# Mutating a nanobody against a HIT domain protein

The target was a eukaryotic protein containing a HIT (histidine triad) domain, and the binder was a nanobody.

Target sequence: MENLSLCRRFDKILSKEINATIVYEDDKALAFRDIEPQAPVHVILIPKQRDGLTRLANAEKRHRDILGHLLYVAKKIGEQEKLQEGYRVVINDGPKGCQSTYHLHLHIMGGRQMKWPPG

Starting nanobody: QVQLQESGGGLVAAGGSLRLSCAASGNTSNIAYVGWYRQAPGKERELVASISSSGSTKYADSVKGRFTISRDNAKNTVYLAMASLKPEDTAVYYCAAQLRASTDEEGGIFYADVYWGQGTQVTVSS

The predicted pose of the binder on its target:
Amino acid sequence: MENLSLCRRFDKILSKEINATIVYEDDKALAFRDIEPQAPVHVILIPKQRDGLTRLANAEKRHRDILGHLLYVAKKIGEQEKLQEGYRVVINDGPKGCQSTYHLHLHIMGGRQMKWPPG
Amino acid sequence: QVQLQESGGGLVAAGGSLRLSCAASGNTSNIAYVGWYRQAPGKERELVASISSSGSTKYADSVKGRFTISRDNAKNTVYLAMASLKPEDTAVYYCAAQLRASTDEEGGIFYADVYWGQGTQVTVSS
Repeated sequence: MENLSLCRRFDKILSKEINATIVYEDDKALAFRDIEPQAPVHVILIPKQRDGLTRLANAEKRHRDILGHLLYVAKKIGEQEKLQEGYRVVINDGPKGCQSTYHLHLHIMGGRQMKWPPG
Repeated sequence: QVQLQESGGGLVAAGGSLRLSCAASGNTSNIAYVGWYRQAPGKERELVASISSSGSTKYADSVKGRFTISRDNAKNTVYLAMASLKPEDTAVYYCAAQLRASTDEEGGIFYADVYWGQGTQVTVSS
């Protein structure tokens, strides 16, 4: 139930039906600030079309272009957010990866020293 | 920096009409979207309608067919025409502007700050 509700929230952000602070948009991708940031910069980046990408583990060869595009956009977001000293890109996959929303999304986090090891 | 000033609120009988205005001043050339939101006592703020710089509009289901959002670029003003008002439309109405920071060579848009107005009260009496 909560996962379906969170997926609806991404849909509503894509349609602009709810208020989100949008960071980046193109024809394939949308990025917005996390409402509960875990770093001074915490941006969520999603493909506009789910296309079966509920999680990274469901990716197929045909998804290589959108996955490459998302990583490239993550790099552009890092530049726009002035993260020259580094940042972390995270994809949570499945329950042990702490995925709570089953619409593929990347976290871009920075603006502080990131912890090692991750997680 | 952008300042937003709402006006046009007031008391109106059910079935009546009002037109809200959101006048923008300051660095307005980079506004990408303007939205009208409303907040009734004890409820969360909700989107009512929005209009993009290209003129695309969106409406909440509860207002479709009754409310119309429009823009006058010469006056830097966005309007919300409200018709067939119901007591359930009673709320403080806010406008918000999402600014565009830059556009990359591939057509991607980076957005900057969101600015909010102070709000205008709309009261619909039964």

The target site comprised a mostly loop stretch from Ser15 to Ile22, a strand from Val23 to Glu25, nearby Asp26 and Arg33, and a helix bearing Lys76, Ile77 and Gln80. Numbering is sequential along each chain rather than by an antibody scheme.

All structures and binding changes here were computed, not measured at the bench. Each trial mutated the parent, meaning the best nanobody so far.

## Trial 1: Tyr33 to Ile, Phe110 to Tyr

Tyr33 in CDR1 rested against the target's Lys16, while Phe110 in CDR3 packed against target Tyr24, Lys76, Ile77 and Gln80. Predicted affinity fell, and the variant could not be placed reliably. Tyrosine's hydroxyl may be awkward to bury between strand and helix, though Ile33 could also be responsible.

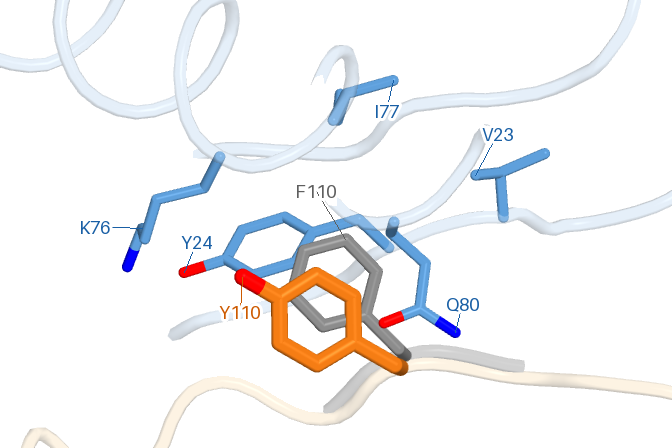
Phe110 to Tyr near Val23, Tyr24, Lys76, Ile77 and Gln80, with the old side chain gray, the new one orange and target residues blue. Each close-up shows one of several predicted models, with close polar atoms joined by dashes; the discussion ignores those that don't recur across predictions.

## Trial 2: Ile109 to Pro, Tyr111 to Thr

These CDR3 residues made backbone-to-backbone hydrogen bonds with the target, Ile109 to Glu25 and Tyr111 to Val23. Tyr111 also packed on target Ile22 and Val23 and hydrogen-bonded to Glu25. The pair was predicted to impair binding, and its pose was uncertain. Proline lacks a backbone NH and may disturb strand pairing, while threonine offers less packing surface.

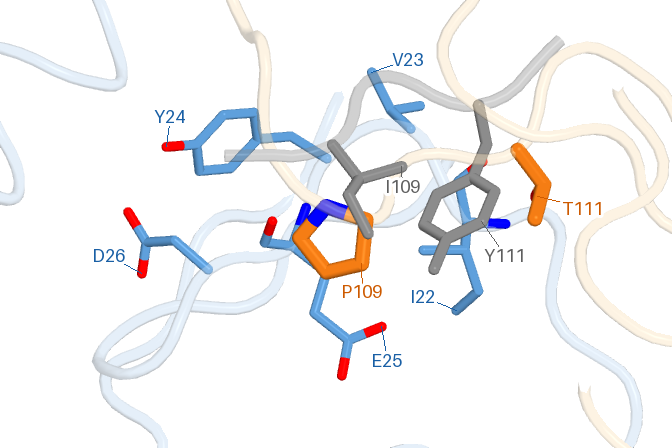
Tyr111 to Thr and Ile109 to Pro, overlaid on the parent's pose beside target Ile22 to Asp26.

## Trial 3: Ile109 to Arg, Phe110 to Ala

Ile109 held the target's Glu25 through its backbone, and Phe110 bridged the target's strand and helix. This variant came out behind in the prediction, with no dependable placement. Alanine probably left the ring's space unfilled.

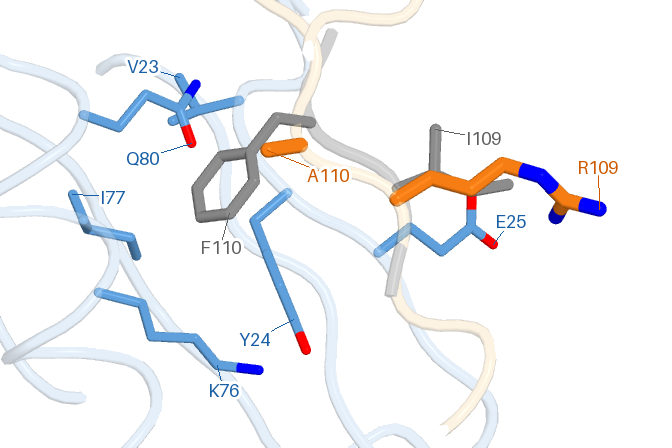
Phe110 to Ala and Ile109 to Arg near target Tyr24, Glu25, Lys76 and Ile77.

## Trial 4: Tyr33 to Trp, Gly108 to Tyr

Tyr33 lay on target Lys16, and Gly108 in CDR3 only grazed target Tyr24, Glu25 and Asp26. The mutations were predicted to weaken binding. No clear pose emerged, but either larger side chain might crowd the interface.

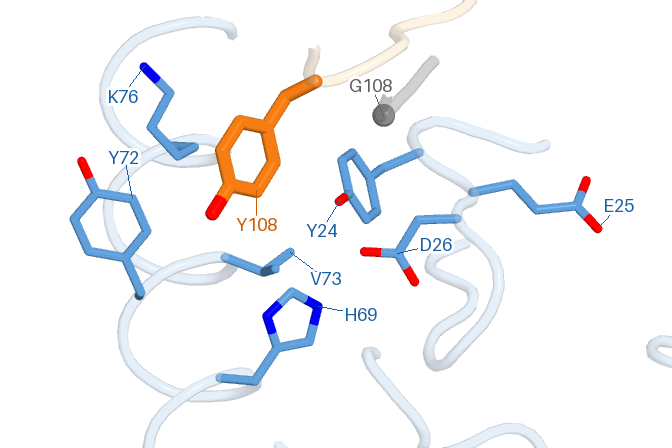
Gly108 to Tyr near target Tyr24, Glu25, Asp26, Tyr72 and Lys76.

## Trial 5: Lys58 to Asn, Phe110 to Ile

Lys58 in CDR2 brushed the target's Ser15, whereas Phe110 sat firmly against its Tyr24 and helix. The change was predicted to be deleterious, leaving the docking unresolved. Isoleucine is hydrophobic, but its branched shape may substitute poorly for a flat ring.

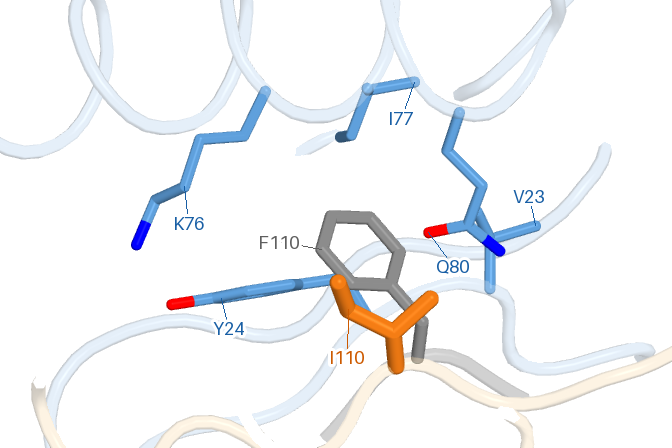
Phe110 to Ile beside target Val23, Tyr24, Lys76, Ile77 and Gln80.

## Trial 6: Ala101 to Leu, Ile109 to Thr

Ala101 in CDR3 scarcely reached target Gln80, and Ile109 paired with the backbone of target Glu25. Predicted affinity rose, and this variant became the parent.

Leu101 remained marginal, and Thr109 kept the backbone bond, plausibly because threonine, like isoleucine, favors extended strands. Elsewhere, the binder's Gln98 gained a hydrogen bond to the backbone of target Ile22, while Tyr111 lost its Val23 packing and Glu25 bond. A small loop rearrangement may explain the gain, which cannot be assigned to either mutation.

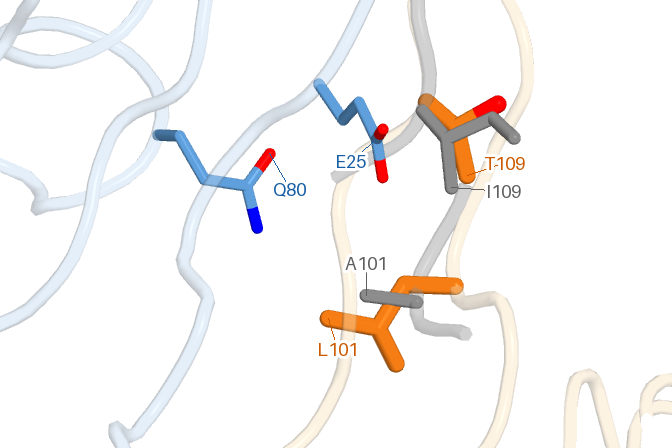
Ile109 to Thr and Ala101 to Leu, with target Glu25 and Gln80.

## Trial 7: Asp104 to Tyr, Tyr111 to Arg

Asp104 in CDR3 formed a salt bridge with target Lys76. Tyr111 packed on target Ile22 and retained its backbone bond to Val23. Predicted affinity fell sharply, and no trustworthy pose remained. Removing both a charge pair and an aromatic contact likely contributed.

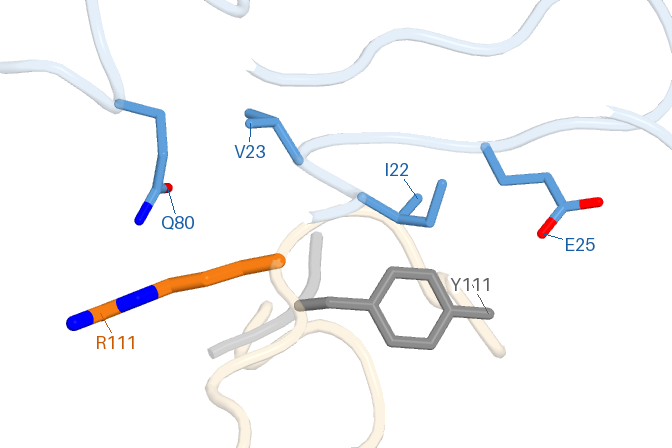
Tyr111 to Arg, overlaid on the parent's pose near target Ile22, Val23, Glu25 and Gln80.

## Trial 8: Phe110 to Leu, Tyr111 to Phe

Phe110 now touched target Val23 as well as Tyr24 and the helix, and Tyr111 lay against target Ile22. The variant came out behind in the prediction and could not be docked with confidence. Both substitutions were conservative, suggesting that the ring at 110, the hydroxyl at 111, or both mattered.

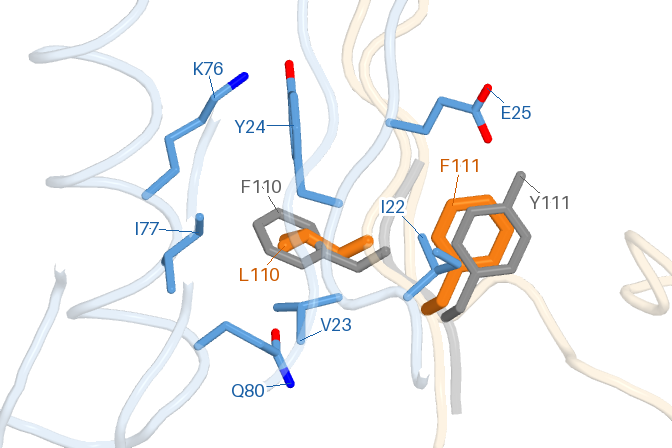
Phe110 to Leu and Tyr111 to Phe near target Ile22 to Glu25, Lys76 and Ile77.

## Trial 9: Lys58 to His, Ala112 to Ser

Lys58 skimmed the target's Ser15 and Lys16, and Ala112 in CDR3 lightly touched its Ile22. The pair was predicted to improve binding and was carried forward.

His58 packed on target Lys16 and Glu17 and hydrogen-bonded to the Lys16 backbone. Ser112 stayed peripheral, while the binder's Val114 gained packing on target Thr21. Histidine's compact, polar ring may suit this loop better than a positive charge beside Lys16, although it was not tested alone.

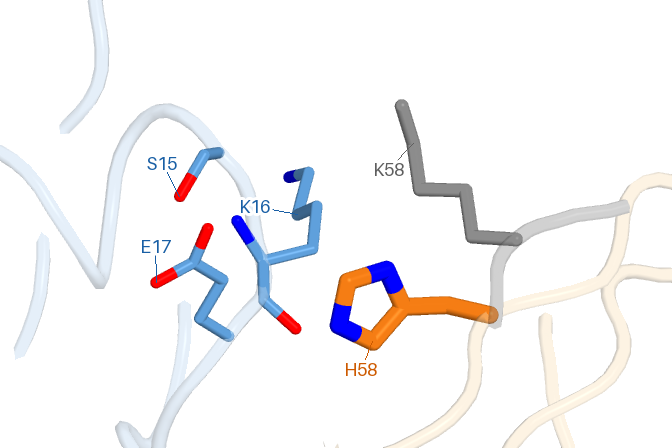
Lys58 to His beside target Ser15, Lys16 and Glu17.

## Trial 10: Phe110 to Trp, Tyr111 to Asp

These neighboring rings covered the target's Tyr24 and helix, and its Ile22, respectively. Replacing them was predicted to weaken binding greatly, and the pose became unreliable. Tryptophan may be too large, and aspartate would put a negative charge near hydrophobic Ile22 and acidic Glu25.

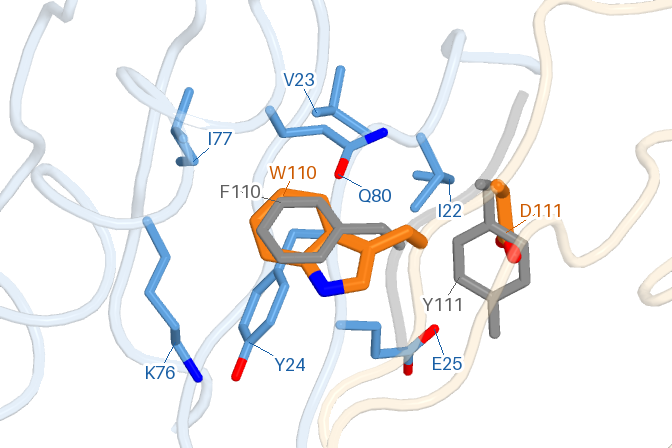
Phe110 to Trp and Tyr111 to Asp near target Ile22 to Glu25, Lys76 and Ile77.

## Trial 11: Gly108 to Asn, Asp113 to Arg

Gly108 lay lightly along target Tyr24 to Asp26, and Asp113 in CDR3 made a salt bridge with target Arg33. The result was predicted to be strongly deleterious, with no settled placement. Reversing the charge probably turned attraction into repulsion, and losing glycine may have strained the loop.

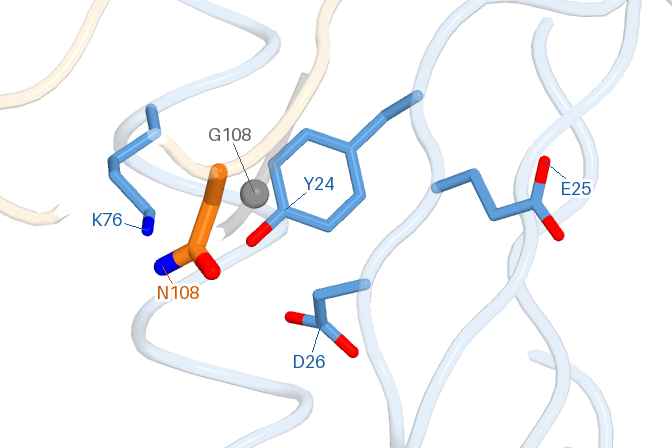
Gly108 to Asn near target Tyr24, Glu25, Asp26 and Lys76.

## Trial 12: Thr109 to His, Phe110 to Leu

Thr109 bonded to the backbone of target Glu25, and Phe110 lay between the target's Tyr24 and helix. Predicted affinity fell steeply, and the model gave no firm pose. Leu110 had also appeared in trial 8, casting suspicion on the loss of the ring.

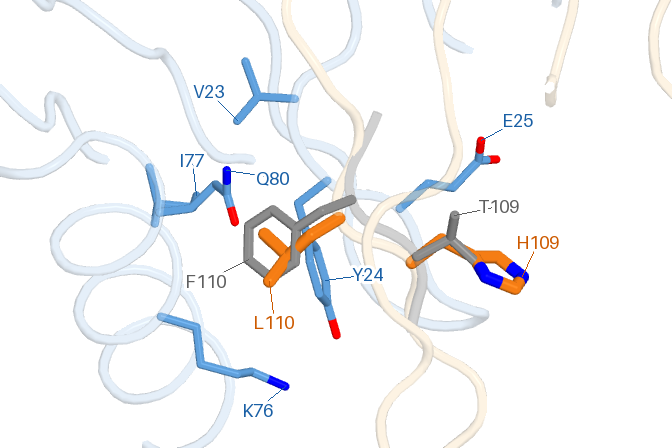
Phe110 to Leu and Thr109 to His near target Tyr24, Glu25, Lys76 and Ile77.

## Trial 13: His58 to Asp, Phe110 to Asn

His58 engaged target Lys16 and Glu17, while Phe110 packed on the target's strand and helix. This variant came out far behind in the prediction, its position unclear. Aspartate might be repelled by Glu17, and small, polar asparagine probably could not reproduce the ring's packing.

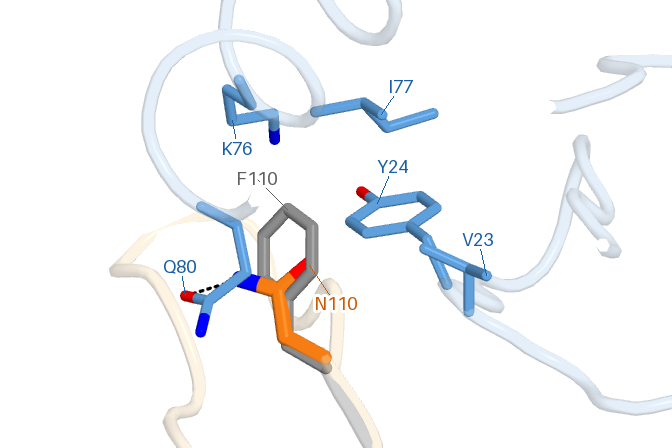
Phe110 to Asn among target Val23, Tyr24, Lys76, Ile77 and Gln80.

## Trial 14: Tyr33 to Phe, Ser54 to Asp

In this parent, Tyr33 only grazed target Ala20, and Ser54 in CDR2 had no consistent target contact. The mutations were predicted to strengthen binding, giving a new parent.

Phe33 packed on target Lys16, while Asp54 made no lasting contact. Dropping the hydroxyl may have let the ring settle against lysine's hydrocarbon stem, though an indirect effect of Asp54 remained possible.

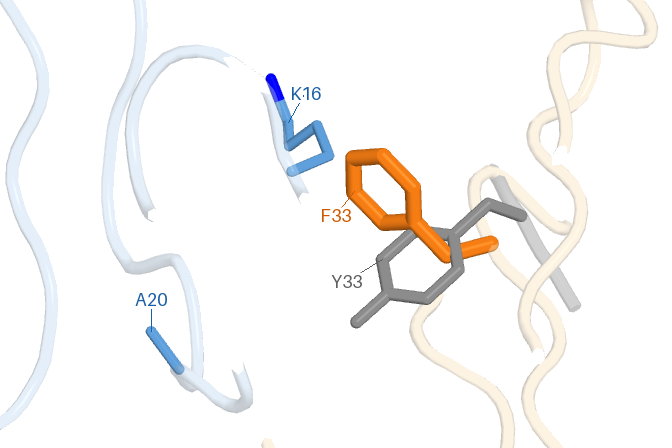
Tyr33 to Phe near target Lys16 and Ala20.

## Trial 15: His58 to Ile, Gln98 to His

His58 packed on target Lys16 and Glu17 and now hydrogen-bonded to the Ser15 backbone. Gln98 in CDR3 bonded to the backbone of target Ile22. The pair was predicted to impair binding severely.

Ile58 kept only the Lys16 packing, and His98 hardly reached target Thr21 and Ile22. Both hydrogen bonds disappeared, probably because isoleucine has no polar group and histidine lacks glutamine's flexible reach.

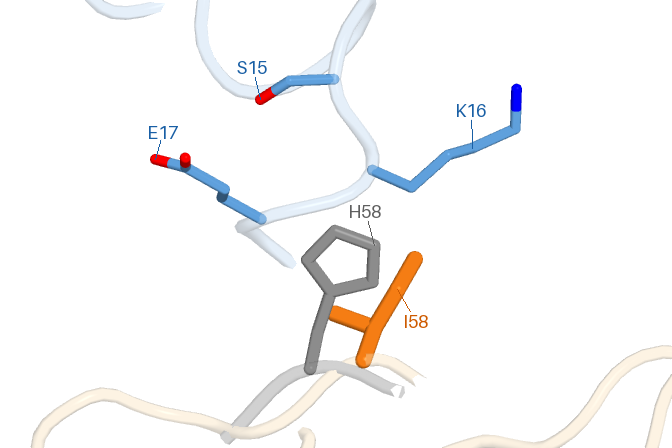
His58 to Ile beside target Ser15, Lys16 and Glu17.

## Trial 16: Thr109 to Tyr, Tyr111 to Trp

Thr109 and Tyr111 paired with the backbones of target Glu25 and Val23, and Tyr111 also leaned on Ile22. Predicted affinity fell.

Both backbone bonds survived, Trp111 packed on target Lys16, Ile22 and Val23, and the binder's Asp104 gained a hydrogen bond to target Tyr24. These added contacts did not explain the decline.

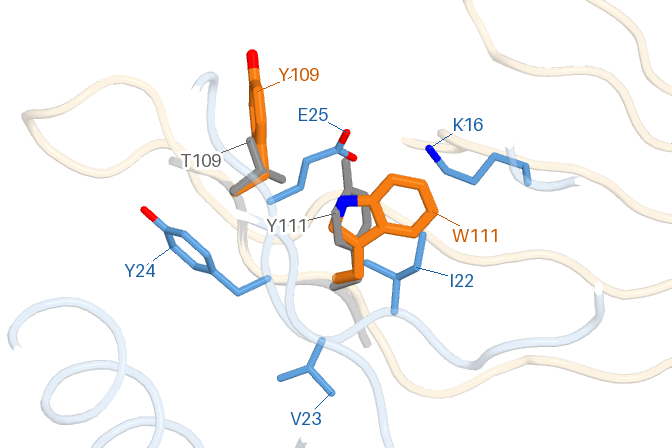
Tyr111 to Trp and Thr109 to Tyr beside target Lys16 and Ile22 to Glu25.

## Trial 17: Arg100 to Thr, Val114 to Pro

In CDR3, Arg100 had no stable target contact, and Val114 packed on target Thr21. The change was predicted to be beneficial and was kept.

Thr100 also lacked a regular partner, and Pro114 still packed on Thr21. The contacts offered no explanation, though proline may have stiffened the loop in a useful shape.

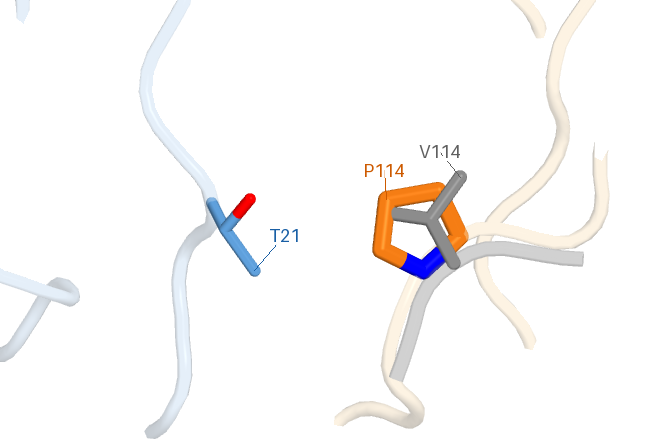
Val114 to Pro against target Thr21.

## The resulting nanobody

The best design combined the mutations of trials 6, 9, 14 and 17. It came out far ahead of the start in the prediction, with a moderately confident interface.

Final nanobody: QVQLQESGGGLVAAGGSLRLSCAASGNTSNIAFVGWYRQAPGKERELVASISSDGSTHYADSVKGRFTISRDNAKNTVYLAMASLKPEDTAVYYCAAQLTLSTDEEGGTFYSDPYWGQGTQVTVSS

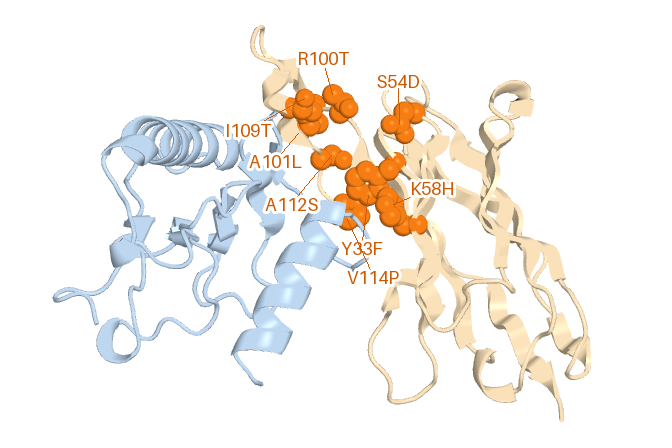
The final complex, with the target pale blue, the binder pale orange and side chains that differ from the start as orange spheres.

## What this target wants from a binder

The predictions favored a CDR3 that paired with the target's strand, binder Thr109 to Glu25 and Tyr111 to Val23. Between them, Phe110 supplied a hydrophobic ring against target Val23, Tyr24, Lys76, Ile77 and Gln80. Every variant replacing Phe110 or Tyr111 fell behind, although each carried two mutations.

Around this core, the models favored acidic binder residues at 104 and 113, facing target Lys76 and Arg33. They also favored side chains that could hydrogen-bond to the target's loop backbone, His58 to Ser15 and Gln98 to Ile22. Framework Tyr37 and Leu47 packed on target Asn19, and Pro114 on Thr21.

The predictions argued against removing those charges or polar groups, replacing Gly108, or putting proline or bulky residues at 109. They favored keeping the core and making modest changes around it.